Sequence variants of a minibinder against a Chironomus MD-2-related lipid-recognition domain-containing protein

Target sequence: MAKLISFMILCCISTFIDAQTVTKQCRGFRKLDTTEVSLSNCQKGICKFPRGKTVEVVLKFTPDREIKSLTTNVEANINNIQLPWIGVDGASACNSIFNENGEKVSCPLQAGQRYVYKNRFDVLTIYPRIQTIVHWALKAGRHDLICFEVPVRIV

Starting binder sequence: DEQLLERLRKLLKAMDKFEEQLEEKPELDDEEAEIYGPILKQLELKLQELEEIFENGEGSDDEDFQRRAKKYMKKARKKLKKFRKFLENN

Predicted starting complex, target first:
């Protein structure tokens, strides 16, 4: 009785696993887990980016060195052409960093401390309605602190 | 600085790839135009952003970097003019 009930409960729990932000690994970087990256409107392995609206991004990271400056690198592949995401690619990330207590902080960031980058970015109405891969990185000079790719449908 | 030059170089690489696609297609149908038009606009907006960074003096004062950045921006502007003419004539 108890063993059969436990088995049935375990099977039901496994069928309720919700969709999270599924990422692809950047070449030359480690695979991120689902706790490190969150984007708005992600379900079933794809994120829907509605034109004329904003998308929220949350990235969690721990620097291995002091970070005096931090920038975003955000690109979309459109028709086999890598295009920078207007309004976010190349922007400073230092004004969008929070510590583990949820308090806003600025650069420099300390090695070994956990930080959260949280921001919103526009999906311009000029963007085509296509499915693509978005490349996302936080860079300190040539060093990537975070890098991932995500399937996106622009709607 | 070197970051500005690298961003300009990447932008030119994207423009070269766009140019290759346009040369393979002497005519565009309506569906192709709906994709290529936005690509051109995005290339224009990014070049404008990088030119503003250069003009605000955030880059190196080194004469070699100044000369190279101006060369890249001039080349990019020439390509955008060519692309705009192609899309307007299609």
């Amino acid at each position: 009785m108890a063993k059969l009930i436990s088995f049935m409960i375990l099977c039901c729990i496994s069928t309720f696993i919700d969709a999270q932000t599924v990422t692809k690994q950047c070449r030359g970087f480690r695979k991120l887990d689902t706790t490190e990256v969150s984007l708005s409107n992600c379900q079933k392995g794809i994120c829907k980016f509605p034109r004329g609206k904003t998308v929220e991004v949350v990235l969690k990271f721990t620097p291995d060195r002091e970070i005096k400056s931090l920038t975003t690198n955000v690109e979309a592949n459109i028709n086999n052409i890598q295009l920078p995401w207007i309004g976010v690619d190349g922007a400073s990330a230092c004004n969008s960093i929070f510590n583990e207590n949820g308090e806003k902080v600025s650069c420099p960031l300390q090695a070994g401390q956990r930080y959260v980058y949280k921001n919103r970015f526009d999906v311009l109405t000029i963007y085509p309605r296509i499915q693509t891969i978005v490349h996302w990185a936080l860079k300190a000079g040539r060093h990537d602190l975070i890098c991932f790719e995500v399937p996106v449908r622009i709607v | 600085d070197e970051q500005l030059l690298e961003r300009l170089r990447k932008l030119l690489k994207a423009m070269d790839k766009f140019e290759e696609q346009l040369e393979e297609k002497p005519e565009l149908d309506d569906e192709e135009a709906e994709i290529y038009g936005p690509i051109l606009k995005q290339l224009e907006l990014k070049l404008q952003e990088l030119e503003e960074i250069f003009e605000n003096g955030e880059g190196s004062d080194d004469e070699d970097f100044q000369r190279r950045a101006k060369k890249y921006m001039k080349k990019a502007r020439k390509k955008l003019k060519k692309f705009r003419k192609f899309l307007e004539n299609n």

All structures and effects described here are computed predictions, and no binding was measured.

Candidate 1 combines I39L, Q42N and L43E in the binder's second helix. Ile39 packs against target Ile78, Ile81 and Leu83, Gln42 against target Tyr127, and Leu43 against target Leu83. With these mutations, predicted binding deteriorates sharply versus the parent sequence, here the starting design. No reliable pose emerges. A carboxylate beside hydrophobic Leu83 is a plausible cause, although the mutations are not separated.

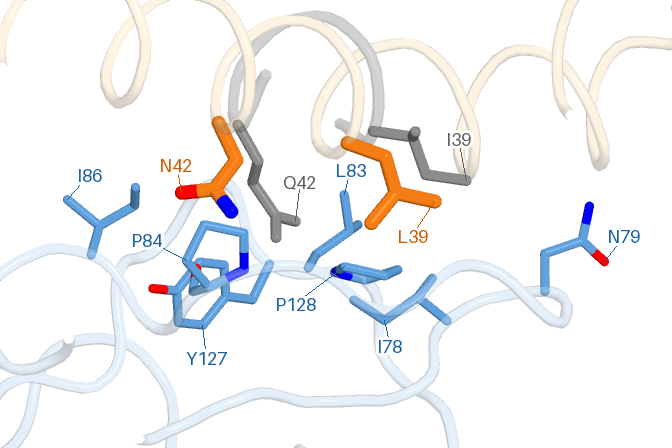
I39L and Q42N overlaid on the parent pose near target Ile78, Leu83 and Tyr127, with old side chains gray, new ones orange and target residues blue. Each close-up shows one of several predicted models, with close polar atoms joined by dashes; some don't hold up in repeat predictions, and the text doesn't count them.

Candidate 2 carries R7P, replacing a first-helix arginine that rests on target Gly90. When introduced into this binder, R7P improves predicted binding and is carried forward. Pro7 makes no stable target contact, but binder Lys10 gains a salt bridge to target Asp89, and binder Glu49 a hydrogen bond to the backbone of target Gly87. The benefit may therefore be indirect, through a small adjustment of the binder against this loop.

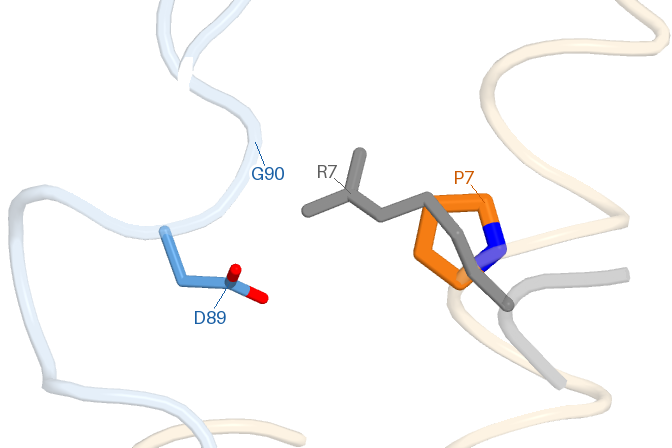
R7P beside target Asp89 and Gly90.

Candidate 3 pairs K10R with Q48E. Binder Lys10 forms salt bridges with target Glu75 and Asp89, while Gln48 has no consistent target contact. Introduced into the parent sequence, the pair produces a large loss in predicted binding. The complex cannot be modelled with confidence. Arginine preserves the positive charge, and the contacts do not show which mutation is responsible.

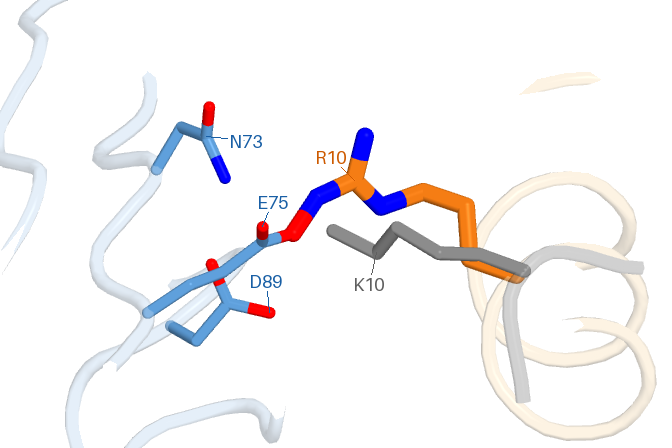
K10R with target Asn73, Glu75 and Asp89.

Candidate 4 introduces K17W at a first-helix lysine lying against target Ile81. Against the target, K17W makes for a much worse binder in the prediction, with no dependable placement. Although tryptophan is hydrophobic, its rigid rings may not fit where a flexible lysine chain does.

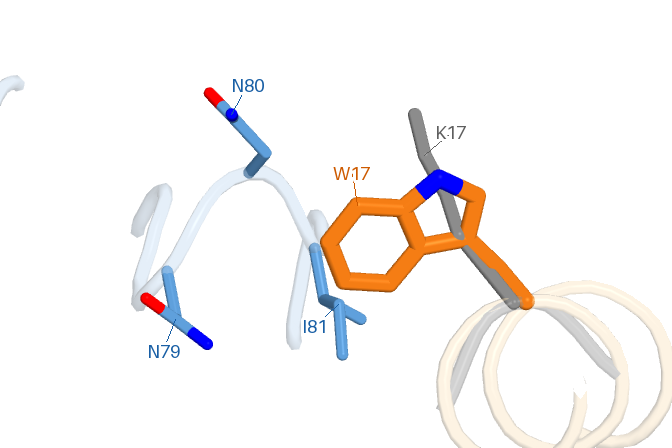
K17W overlaid on the parent pose near target Asn79, Asn80 and Ile81.

Candidate 5 applies L43W to the binder leucine that contacts target Leu83. Modelled binding falls steeply versus the parent sequence, and the pose becomes uncertain. Since both tryptophan and the earlier glutamate accompany large losses, this position probably needs a hydrophobic side chain of modest size.

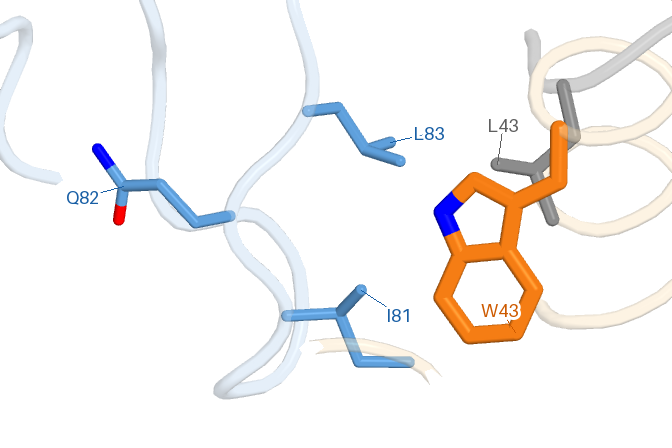
L43W with target Ile81, Gln82 and Leu83.

Candidate 6 carries E49N, at the second-helix glutamate that hydrogen-bonds to the backbone of target Gly87. In this binder, E49N severely impairs predicted binding. Asn49 makes no lasting contact, and the salt bridge to target Asp89 passes from binder Lys10 to Lys46. The shorter, neutral side chain presumably cannot reach the loop and hold it as glutamate does.

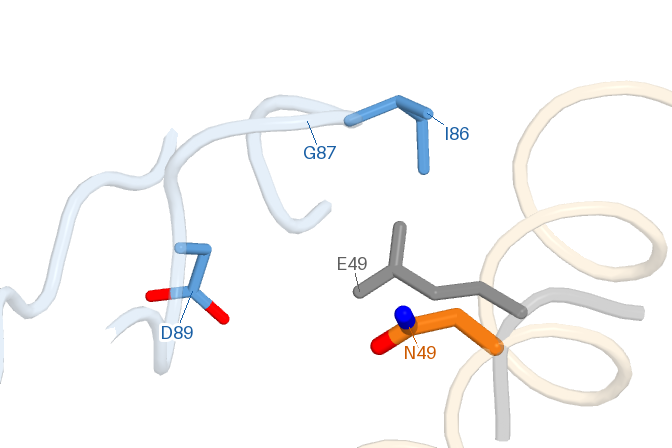
E49N beside target Ile86, Gly87 and Asp89.

Candidate 7 combines K17Y, F18I and P38I. Binder Lys17 and Phe18 both contact target Ile81, and binder Pro38 sits against target Pro128. Together the mutations produce a large loss in computed binding, leaving no trustworthy pose. An aromatic ring at position 17 again accompanies a loss, but removing the Phe18 ring or replacing Pro38 could also contribute.

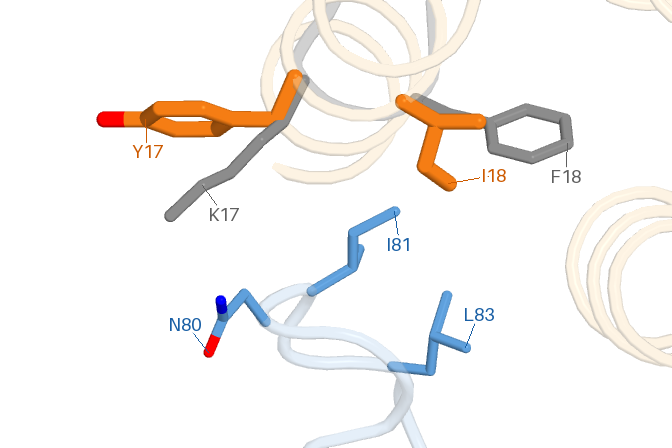
K17Y and F18I overlaid on the parent pose near target Asn80, Ile81 and Leu83.

Candidate 8 joins K10N and P38M, altering the binder lysine paired with target Glu75 and Asp89 and the proline next to target Pro128. The combination is predicted to make a far worse binder, which is not confidently placed. Asparagine cannot form salt bridges, and methionine adds bulk, so either may be at fault.

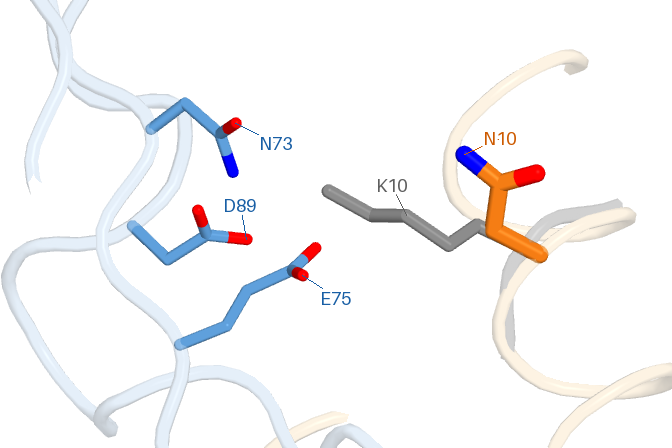
K10N overlaid on the parent pose near target Asn73, Glu75 and Asp89.

Candidate 9 introduces I39S where the binder isoleucine meets target Ile78, Ile81 and Leu83. Predicted binding deteriorates greatly versus the parent sequence, and no convincing complex forms. Small, polar serine would leave these greasy strand residues poorly covered, suggesting that Ile39 is a central anchor.

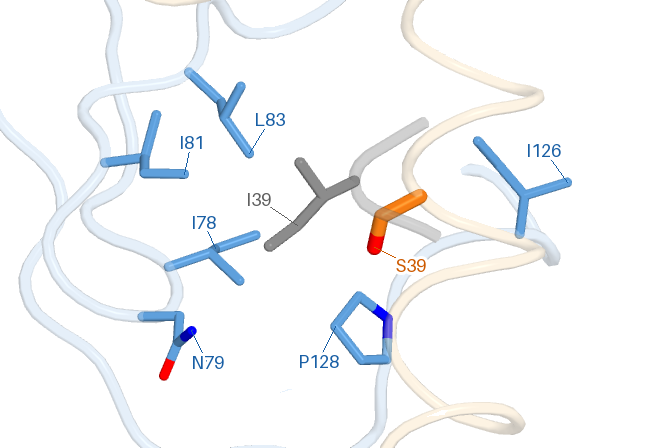
I39S overlaid on the parent pose near target Ile78, Ile81 and Leu83.

Candidate 10 applies P38Y to the binder proline touching target Pro128. When introduced into this binder, P38Y impairs predicted binding. Tyr38 spreads across target Ile78, Ile126, Tyr127 and Pro128, and binder Gln42 gains contact with target Ile86 and a hydrogen bond to the Pro84 backbone. However, binder Lys10, Ile35 and Lys41 lose their respective interactions with target Asp89, Asn79 and Ile126. The ring appears to win local packing by displacing the rest of the interface.

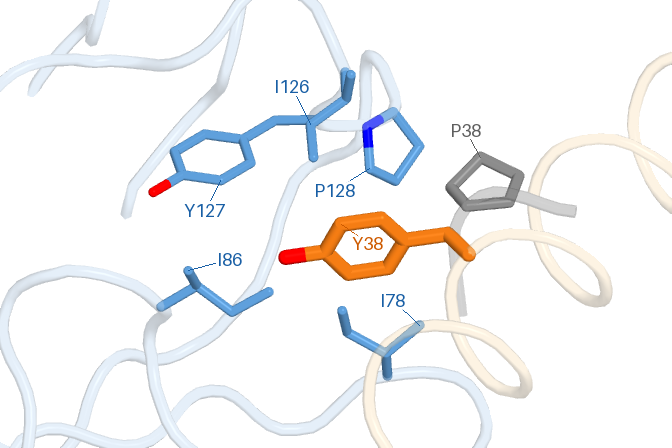
P38Y with target Ile78, Ile126, Tyr127 and Pro128.

Candidate 11 combines Q21Y, Y36W and L45F. Binder Gln21 hydrogen-bonds to target Asn79, including its backbone, and touches Ile81. Binder Tyr36 also hydrogen-bonds to Asn79, while Leu45 lies against target Ile86 and Ile126. Introduced into the parent sequence, these mutations produce a major loss in predicted binding, with no credible pose. All three enlarge the side chain, so crowding and disrupted hydrogen bonds are both possible causes.

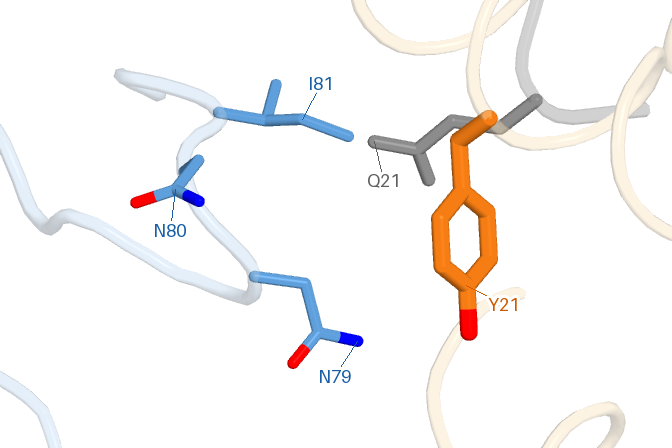
Q21Y with target Asn79, Asn80 and Ile81.

Candidate 12 carries A14H, Y36H and E49I. Binder Ala14 grazes target Ile81 and Gln82, Tyr36 bonds to target Asn79, and Glu49 to the backbone of target Gly87. The set makes for a much worse modelled binder whose position is unresolved. Isoleucine cannot supply the Glu49 hydrogen bond, consistent with the E49N result, though the histidines may also matter.

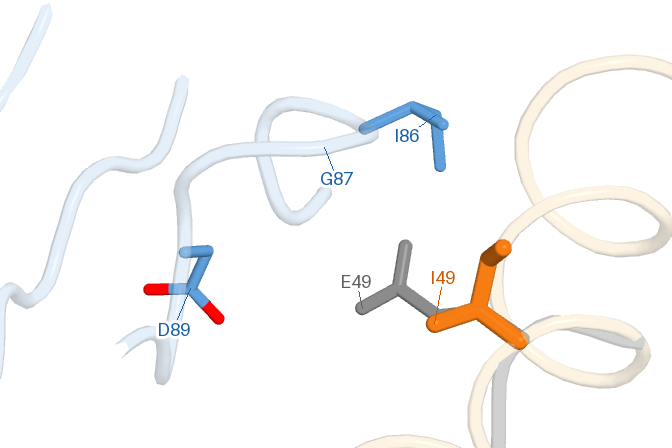
E49I overlaid on the parent pose near target Ile86, Gly87 and Asp89.

Candidate 13 pairs P38M with I39M, at binder residues facing target Pro128 and the Ile78, Ile81 and Leu83 patch, respectively. Computed binding drops sharply versus the parent sequence, and no reliable arrangement is found. Methionine is hydrophobic but long and flexible, so shape may matter here as well as polarity. Neither mutation is tested alone.

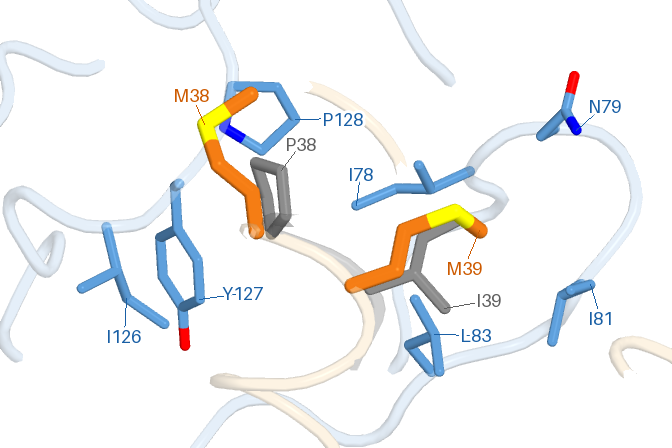
I39M and P38M overlaid on the parent pose near target Ile78, Ile81, Leu83 and Pro128.

Candidate 14 introduces S60E in a binder loop, where the serine makes no regular target contact. In this binder, S60E improves predicted binding and joins the parent sequence. Glu60 also stays off the target, while binder Ile35 gains contact with target Pro128 and binder Lys46 a salt bridge to target Asp89. How the distant mutation brings this about is unexplained.

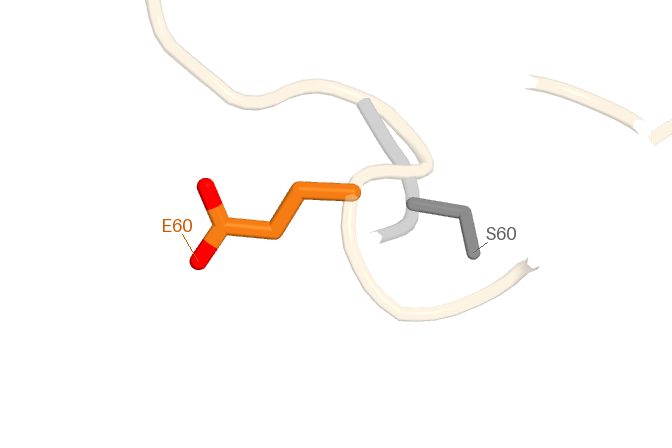
S60E, with no target residue near enough to be drawn.

Candidate 15 combines K10R and Y36Q. In the current parent sequence, Lys10 pairs with target Glu75 and Tyr36 only brushes target Asn79. The mutations produce a gain in predicted binding, and both are retained. Arg10 lies against target Asn73 and forms a salt bridge with Asp89, whereas Gln36 has no stable contact. Binder Pro7, Ile39 and Gln42 gain packing with target Gly90, Asn79 and Ile86, respectively. Binder Ile35 and Pro38 leave target Pro128, and Lys46 loses its salt bridge. Arginine's reach may help, but credit cannot be assigned. Its tolerance here suggests that the loss in candidate 3 depends on Q48E or on the sequence background.

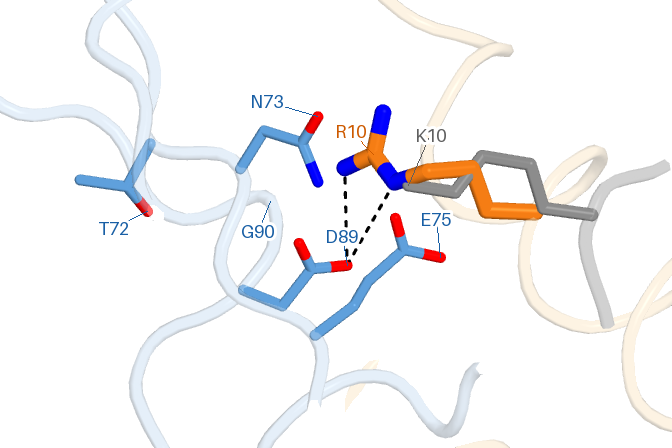
K10R with target Asn73, Glu75, Asp89 and Gly90.

Candidate 16 applies K41A to the second-helix lysine resting on target Ile126. Against the target, K41A makes for an essentially unchanged binder in the prediction and is not adopted. Ala41 only skims Ile126, and binder Ile35 regains contact with target Pro128. The lysine contact seems dispensable, or is offset by this gain.

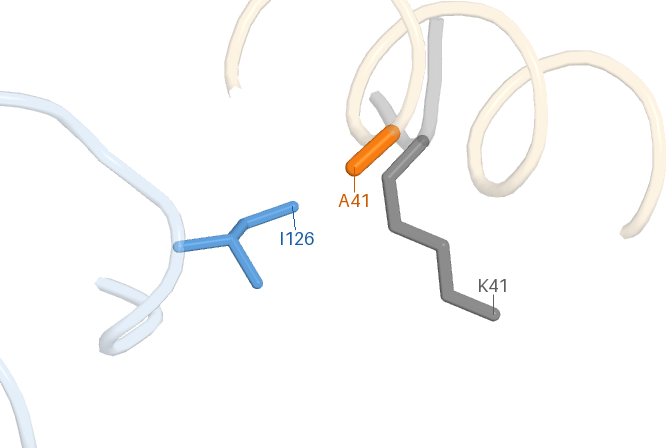
K41A beside target Ile126.

Candidate 17 combines P7Q, Q36Y and P38S. Binder Pro7 contacts target Gly90, Gln36 has no steady partner, and Pro38 lightly touches target Ile126. Predicted binding improves over the parent sequence, and all three are kept. Ser38 hydrogen-bonds to the backbone of target Ile126, Gln7 grazes target Asp89 and Gly90, and the restored Tyr36 brushes target Asn79. Binder Gln3 moves from target Gly141 to Thr71, and Lys46 recovers its salt bridge to Asp89, while Arg10 and Ile39 lose contact with target Asn73 and Asn79, respectively. Serine plausibly adds a polar link without tyrosine's bulk, although its contribution is not isolated.

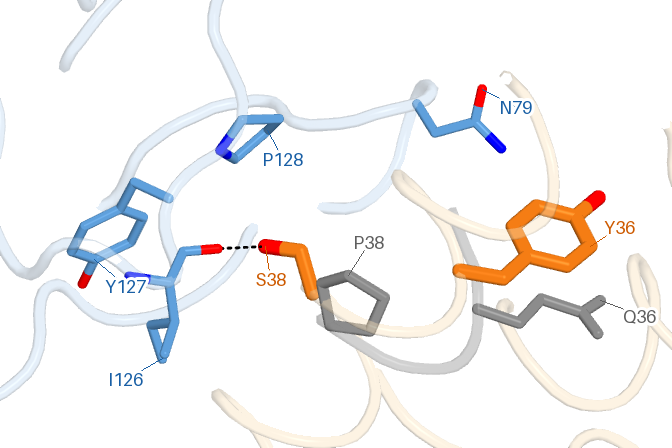
P38S and Q36Y with target Asn79, Ile126, Tyr127 and Pro128.

Candidate 17 is the best design overall, differing from the start by R7Q, K10R, P38S and S60E. Its interface is confidently modelled, and its predicted binding is far better than that of the starting design.

Final binder sequence: DEQLLEQLRRLLKAMDKFEEQLEEKPELDDEEAEIYGSILKQLELKLQELEEIFENGEGEDDEDFQRRAKKYMKKARKKLKKFRKFLENN

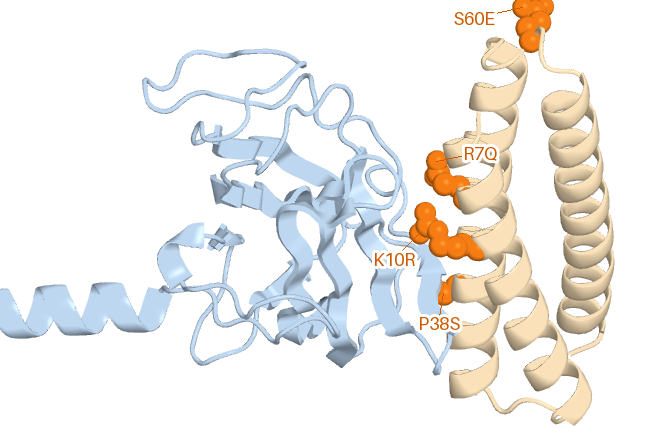
The final complex, with the target pale blue, the binder pale orange and side chains that differ from the start as orange spheres.

The predictions favor a binder that covers the target's Ile78, Ile81, Leu83 and Ile86 with closely fitting hydrophobic side chains. Ile39 and Leu43 have the clearest support, with Phe18 and Leu45 completing the patch. Around it, they favor hydrogen bonds from binder Gln21 to target Asn79 and from a small residue such as Ser38 to the Ile126 backbone. Positive side chains at binder positions 10 and 46 suit the acidic surface around target Asp89. Glu49 appears worth keeping even though its hydrogen bond is not a firm feature of the final interface, whereas position 41 tolerates alanine. The predictions disfavor polar residues at positions 39 and 43, shortening Glu49, and large aromatic rings at positions 17, 38 and 43.